# Nanobody variants against a DUF951 domain-containing protein

Target, a DUF951 domain-containing protein from Mollicutes: MHTELQIGDLVVFKKSHPSGTVKWELIRIGALYKFKSTDKFDLFIELRRSVLDKQIKQIIKKEGE

Starting nanobody, numbered sequentially along the chain: EVQLVESGGGVVQPGGSLRLSCAASGFTISNAVLYWYRQAAGIERELIASILYSGDTNYVKSVKGRFTISRDNSENTMYLQMNSLRAEDTGLYYCATYYYDEDEDGMEIHWGQGTLVTVSS

This is the structural model for those sequences.
């Protein structure tokens, strides 16, 4: 499925975060999805899945390299 | 109307303590991600602590072990307990929230006005 998320995936949201973060790494799946900023140290967000389904602009699957 | 009001700033000596408050209205803080930022003169606003929707807390290295973020859902208020204050902690402290705004169909950030903390001997 196109919206299937896995830990390690990067997500870009429709609206920019005020920190300037563009890509968010998914680090925890549950009732809340926890993301870590790829641009700013120690910056995290949590979102409900319903918000994610509305706000995701792009999903970048983790590389298997 | 979503509003955040900081209080508790003041002048303290090095090694002293302060407790900052961030009173929220227009939303329930237990359903939001909450942040503390600070800004020293001539420097960009920097994140120092966060409390996530789940209750997870995170701190930057310069404050970890000295500062404690918490919230009181019955008072709809977030706190920052600052211990072992240093001169470099001087600055304007802001609380912020990151929430979904259905009318804008997007994530929004709200800032408080800031409360000044001065650490001087």
């Amino acid at each position: 499925m196109h919206t299937e998320l896995q830990i390690g995936d990067l997500v870009v949201f429709k609206k920019s975060h005020p920190s300037g973060t563009v890509k968010w790494e998914l680090i925890r799946i549950g009732a809340l999805y926890k993301f870590k900023s790829t641009d700013k140290f120690d910056l995290f967000i949590e979102l409900r899945r319903s918000v994610l389904d509305k706000q995701i602009k792009q999903i970048i699957k983790k590389e298997g390299e | 109307e979503v509003q955040l009001v900081e209080s508790g700033g003041g002048v303290v000596q090095p090694g002293g303590s302060l407790r900052l408050s961030c009173a929220a209205s227009g939303f329930t803080i237990s359903n939001a991600v909450l942040y503390w930022y600070r800004q020293a003169a001539g420097i960009e606003r920097e994140l120092i602590a966060s409390i996530l929707y789940s209750g997870d807390t995170n701190y930057v290295k310069s404050v970890k072990g000295r500062f404690t973020i918490s919230r009181d859902n019955s008072e709809n208020t977030m706190y920052l307990q600052m211990n072992s204050l240093r001169a470099e902690d001087t600055g304007l402290y802001y609380c912020a929230t990151y929430y979904y705004d259905e009318d804008e169909d997007g994530m929004e950030i709200h800032w408080g006005q800031g409360t000044l903390v001065t650490v001087s001997s």

Every structure and outcome described here was predicted by computation, and none was measured in an experiment.

Round 1. The replacement L52R was predicted to diminish binding relative to the starting nanobody, which remained the parent sequence. Leu52, in the binder's CDR2 loop, had rested against the target's Lys34, Phe44 and Glu46. With arginine there, the model could not place the nanobody reliably. Arginine might seem a natural partner for Glu46, but it probably lost leucine's nonpolar fit against Phe44 and brought a positive charge close to Lys34.

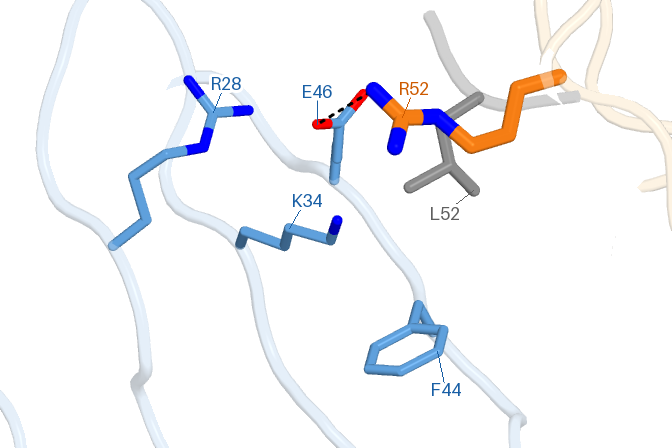
L52R near the target's Arg28, Lys34, Phe44 and Glu46, with the old side chain in gray, the new one in orange and target residues in blue. Only one of the repeated predictions is pictured each time, with dashes for its possible hydrogen bonds; the text counts only contacts that most of the models share.

Round 2. With S54R and Y98T together, the nanobody was less likely to bind, by the model, and the pair was dropped. Ser54 in CDR2 had formed hydrogen bonds with the target's Arg28 and Glu46, while Tyr98 in CDR3 had lain against its His17, Pro18 and Ile45. No dependable complex emerged for the variant. The new arginine may have crowded or repelled Arg28, and threonine may have been too small to stand in for an aromatic ring, but the effects could not be separated.

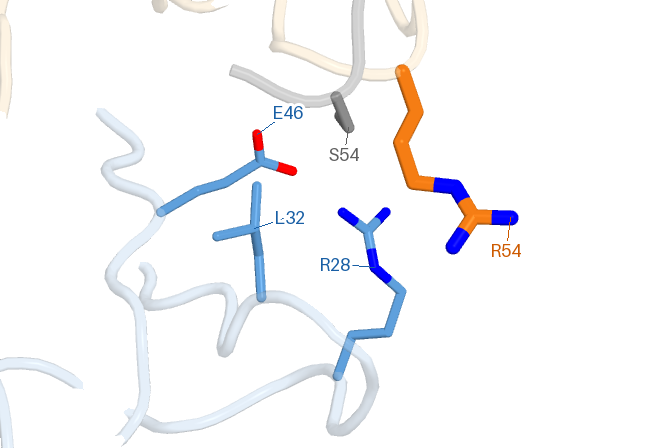
S54R with the target's Arg28, Leu32 and Glu46.

Round 3. E104S left predicted binding about the same, and the parent sequence stayed as it was. Glu104 in CDR3 had only grazed the target's Lys15, and serine did likewise, which suggested that the negative charge had contributed little. Elsewhere, a hydrogen bond appeared between the binder's Tyr35 and the target's His17, with no evident net benefit.

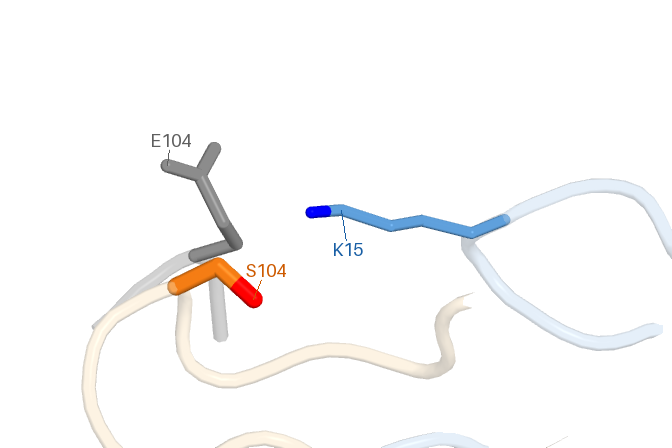
E104S beside the target's Lys15.

Round 4. S54A made the nanobody less likely to bind, by the model, and was not kept. The binder's Ser54 had used its hydroxyl group to hydrogen-bond with the target's Arg28 and Glu46, and its backbone had also bonded to Glu46. The alanine variant had no trustworthy placement on the target. Because alanine is essentially serine without the hydroxyl, the result pointed to that small polar group as a useful part of the interface.

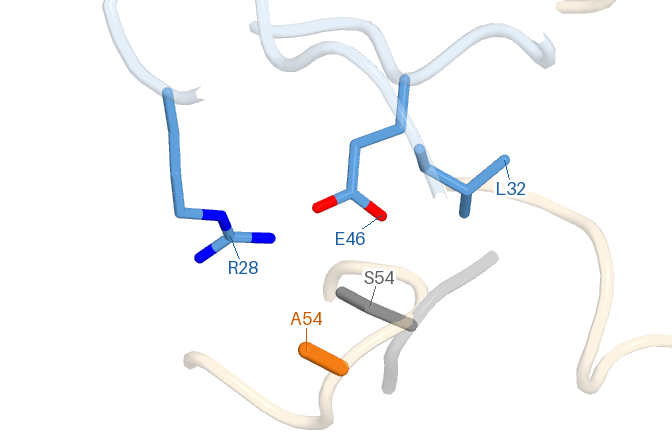
S54A near Arg28, Leu32 and Glu46 of the target.

Round 5. The neighboring CDR2 replacements L52H and Y53N were predicted to diminish binding, so the parent sequence stood. The binder's Leu52 had contacted the target's Lys34, Phe44 and Glu46. Next to it, Tyr53 had leaned on the target's Leu32 and Arg48, hydrogen-bonding to Arg48 and, through its backbone, to Glu46. How the variant would sit was left uncertain. Both new side chains were more polar, so a loss of nonpolar packing was plausible, though neither could be blamed individually.

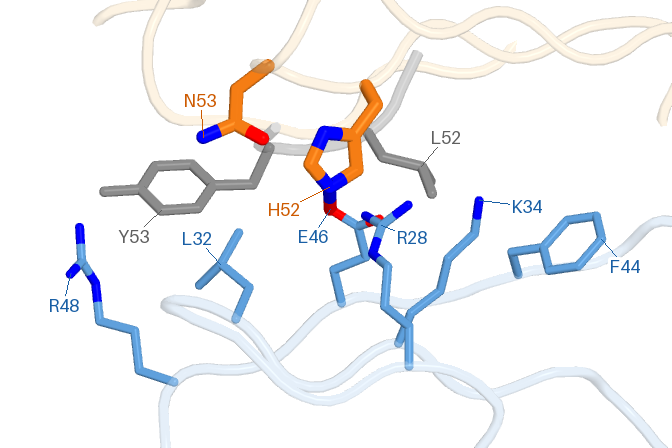
L52H and Y53N among the target's Arg28, Leu32, Lys34, Phe44, Glu46 and Arg48.

Round 6. The replacement I109F was predicted to boost binding and became part of the parent sequence. Ile109 in CDR3 had touched the target's Pro18, and phenylalanine kept that contact while also reaching His17. Flat aromatic rings often sit well against proline and histidine rings, so the larger side chain probably covered this target loop more fully.

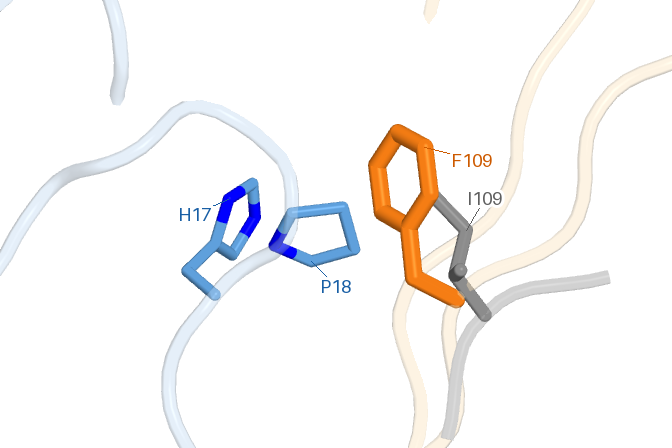
I109F with the target's His17 and Pro18.

Round 7. A nanobody carrying S54K was far less likely to bind than the updated parent sequence, by the model, and was set aside. In that parent, the binder's Ser54 had hydrogen-bonded to the target's Glu46 through both side chain and backbone. The lysine variant could not be docked with any certainty. Although its charge complemented Glu46, lysine was probably too long for this spot and may have been repelled by the target's nearby Arg28.

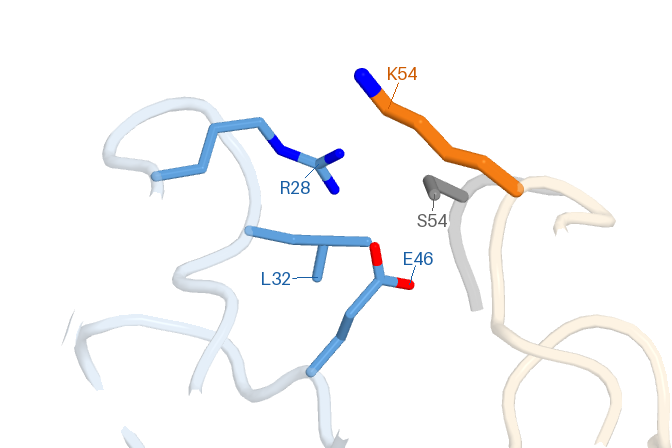
S54K alongside the target's Arg28, Leu32 and Glu46.

Round 8. V33E and Y35V, both in CDR1, were together predicted to diminish binding and were not carried forward. The binder's Val33 had sat against the target's Ile45, while Tyr35 had contacted the target's Leu43 and hydrogen-bonded to the backbone of Phe44. The model found no convincing arrangement for the variant. Glutamate would have put a charge beside a hydrophobic side chain, and valine lacked tyrosine's reach and hydroxyl, so either could have disturbed the fit along this target strand.

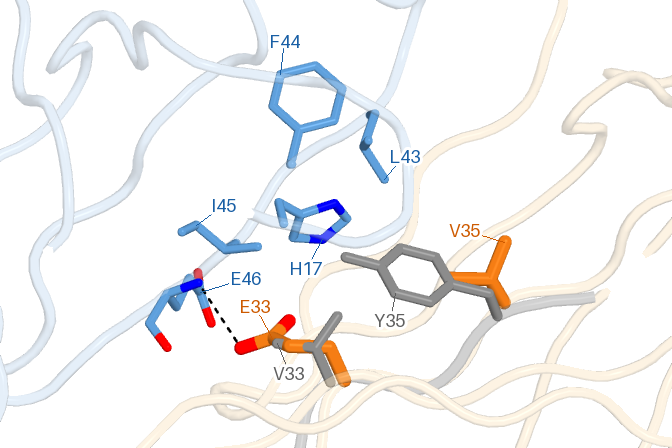
V33E and Y35V with the target's His17, Leu43, Phe44, Ile45 and Glu46.

Round 9. Combining V33L with G106E made the nanobody more likely to bind, by the model, and both joined I109F in the parent sequence. Leu33 in CDR1 preserved valine's contact with the target's Ile45 and extended to Glu46. In CDR3, Gly106 had only brushed the target's Gln55, whereas Glu106 lay against its Lys15 and formed a salt bridge with it. The gain could have come from fuller packing, from the new charge pair or from both, since neither replacement was tried alone.

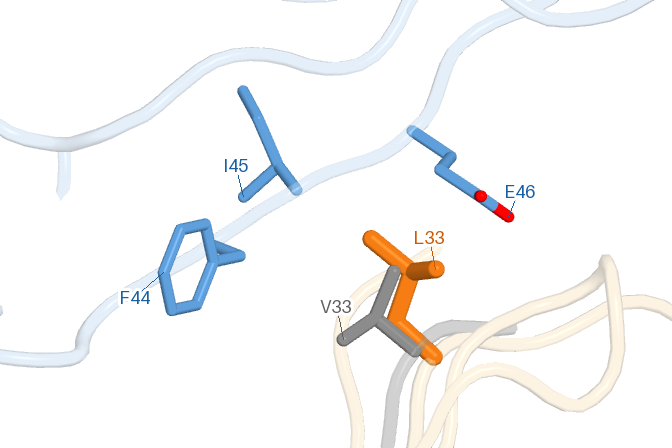
V33L next to the target's Phe44, Ile45 and Glu46.

Round 10. The CDR3 pair Y98L and F109I was predicted to diminish binding, leaving the parent sequence unchanged. The binder's Tyr98 had pressed against the target's His17 and Ile45, but leucine scarcely reached His17. Position 109 met the target's Pro18 with either side chain. Farther away, the binder's Leu33 lost its contact with the target's Glu46, as did Met107 with the target's Leu47. Losing the tyrosine ring probably mattered, but F109I also undid the favorable replacement from round 6, so the cost could not be assigned to Y98L alone.

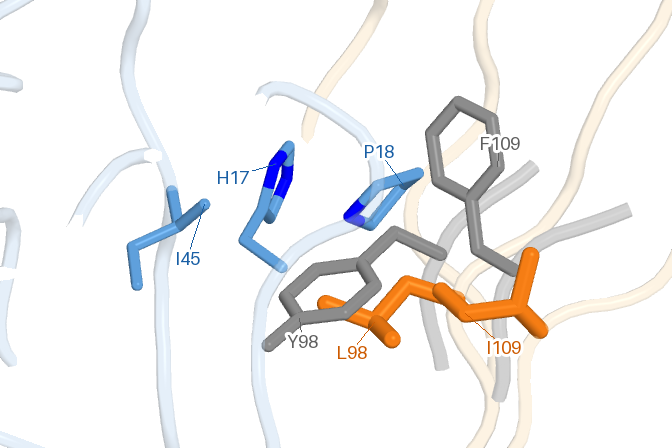
Y98L and F109I near the target's His17, Pro18 and Ile45.

Round 11. By the model, D56Q with Y59N left the nanobody less likely to bind, and neither was retained. Asp56 in CDR2 had formed salt bridges with the target's Arg28 and Lys34, despite lying near the similarly charged Glu46. Neutral glutamine offered only a hydrogen bond to Lys34. The binder's Tyr59 had been at the edge of contact with the target's Asp42, and asparagine had no consistent partner. The lost salt bridges seemed the likelier cause, outweighing any relief from repulsion, although the replacements were not separated.

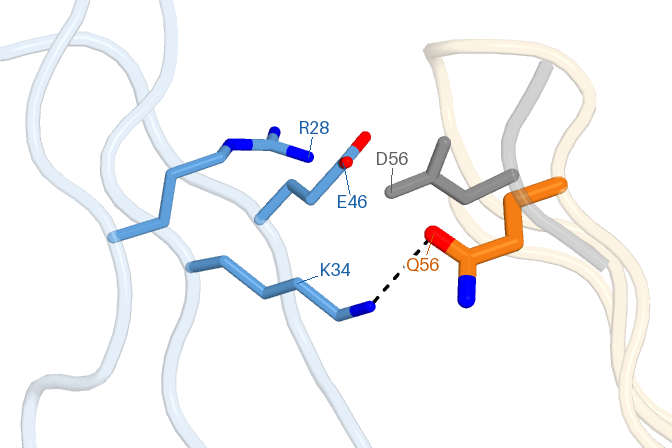
D56Q with Arg28, Lys34 and Glu46 of the target.

Round 12. E102K made no appreciable difference to predicted binding and was not adopted. Glu102 in CDR3 had formed a salt bridge with the target's Arg48, while lysine made no lasting contact with the target. That even a charge reversal was tolerated suggested that this bridge added little, as is often true of charge pairs that are flexible or exposed to water.

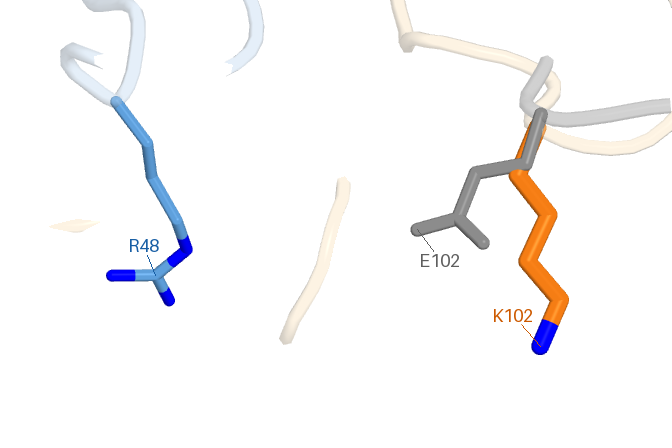
E102K and the target's Arg48.

Round 13. Y35V, this time alone, was predicted to diminish binding sharply and was discarded. Tyr35 in CDR1 had laid its ring against the target's Leu43 and hydrogen-bonded to the backbone of Phe44. With valine, the model no longer settled on a credible complex. A short, branched side chain could not supply that hydrogen bond and probably gave up much of the packing too. Unlike round 8, this variant tied a cost directly to position 35.

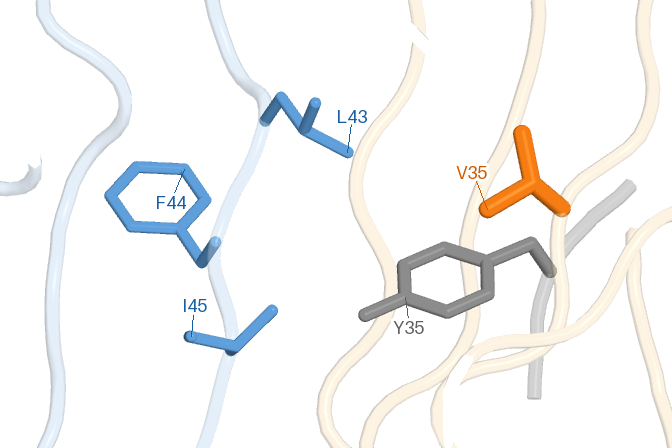
Y35V beside the target's Leu43, Phe44 and Ile45.

Round 14. The variant with L33K and N58L was much less likely to bind, by the model, so the parent sequence was kept. Leu33 in CDR1 had fitted against the target's Ile45 and Glu46, and Asn58 in CDR2 against its Phe44. The variant's position was too uncertain for new contacts to be read. Lysine beside Ile45 may have been unfavorable for the same reason as glutamate in round 8, namely the cost of burying a charge. Each came with a second replacement, however, so that reading stayed tentative.

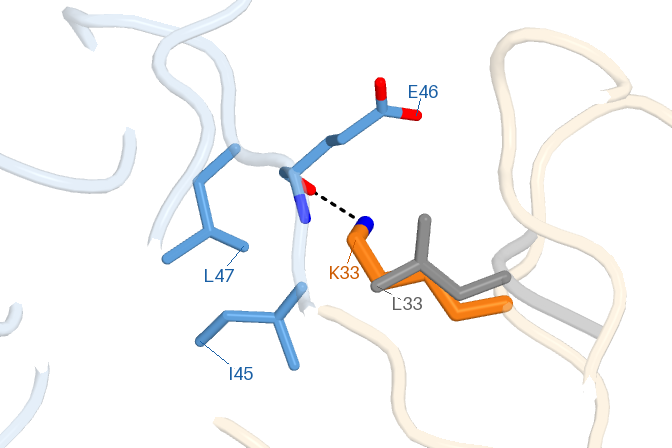
L33K near the target's Ile45, Glu46 and Leu47.

Round 15. Together, L52G and D105H were predicted to diminish binding greatly, and both were dropped. Where the binder's Leu52 had nestled among the target's Lys34, Phe44 and Glu46, glycine made only a glancing contact with Glu46. Asp105 in CDR3 had hydrogen-bonded to the target's Gln55 through side chain and backbone, but histidine hardly met it. The binder's Glu106 also stopped packing against the target's Lys15, and a new hydrogen bond from Tyr53 to the backbone of the target's Glu46 did not compensate. Both loops lost contacts, so both replacements may have contributed.

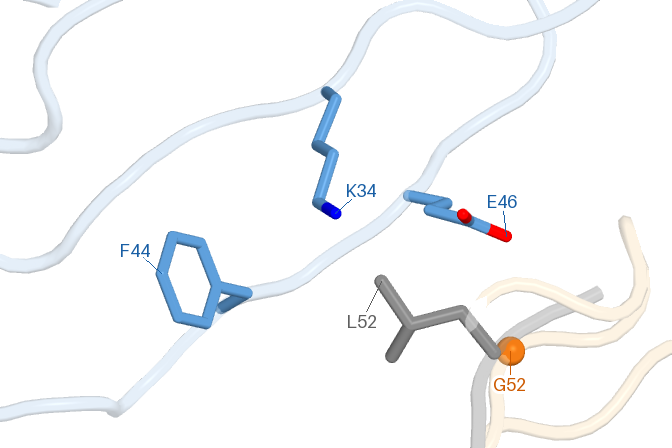
L52G with the target's Lys34, Phe44 and Glu46.

Round 16. With Y53I, the nanobody was more likely to bind, by the model, and the replacement was carried forward. In the parent sequence, Tyr53 in CDR2 had rested on the target's Leu32 and Glu46 and made a backbone hydrogen bond to Glu46. Isoleucine kept that bond and the Leu32 contact but no longer packed against Glu46. Meanwhile, the binder's framework residue Leu47 gained a contact with the target's Asp42. A compact hydrophobic side chain may have suited Leu32 better, though the contacts did not clearly explain the gain.

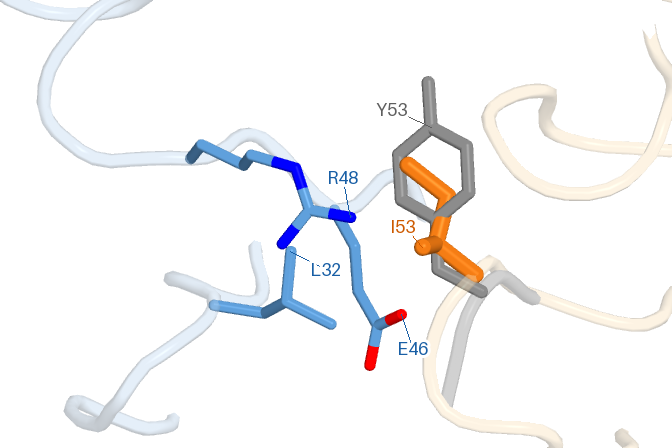
Y53I among the target's Leu32, Glu46 and Arg48.

The best design overall carried V33L, Y53I, G106E and I109F, and by the model it was far more likely to bind than the starting nanobody.

Final sequence: EVQLVESGGGVVQPGGSLRLSCAASGFTISNALLYWYRQAAGIERELIASILISGDTNYVKSVKGRFTISRDNSENTMYLQMNSLRAEDTGLYYCATYYYDEDEDEMEFHWGQGTLVTVSS

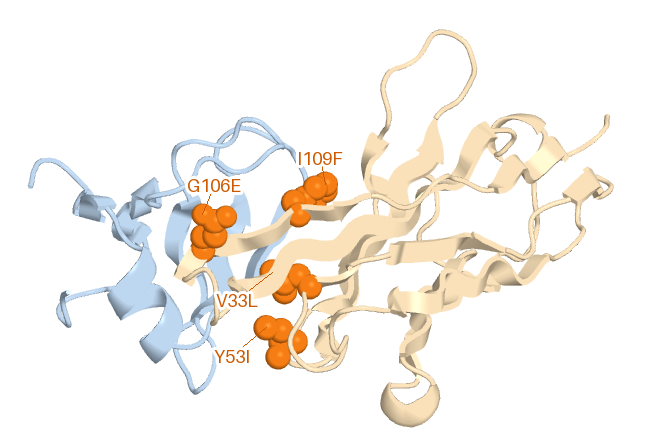
The whole final complex, with the target in pale blue, the binder in pale orange and the side chains that differ from the start as orange spheres.

The predictions favored a binder built around the target strand running from Leu43 to Leu47. In CDR1, that meant tyrosine at position 35, able both to pack against the strand and to hydrogen-bond to its backbone, and probably a hydrophobic residue such as leucine at 33. In CDR2, it meant leucine at 52, isoleucine in preference to tyrosine at 53, and a small hydrogen-bonding serine at 54 facing the target's Glu46. An acidic residue at binder position 56 appeared to suit the target's Arg28 and Lys34.

In CDR3, the favored designs had aromatic rings at 98 and 109, near the target's His17 and Pro18. They also paired the binder's Asp105 with the target's Gln55, and its Glu106 with the target's Lys15. Of these positions only 109 was varied alone, so the evidence for the others was less direct. Binder positions 102 and 104 each gave up a negative charge with little predicted effect.

The predictions argued most clearly against shrinking the binder's Tyr35 to valine, removing the hydroxyl of Ser54, or placing long, positively charged side chains at 52 or 54, however inviting the target's Glu46 looked. Paired replacements also cautioned against a charge at binder position 33 and against glycine or histidine at 52. Along the target's central strand, the model preferred close nonpolar packing and well-placed hydrogen bonds to added charge.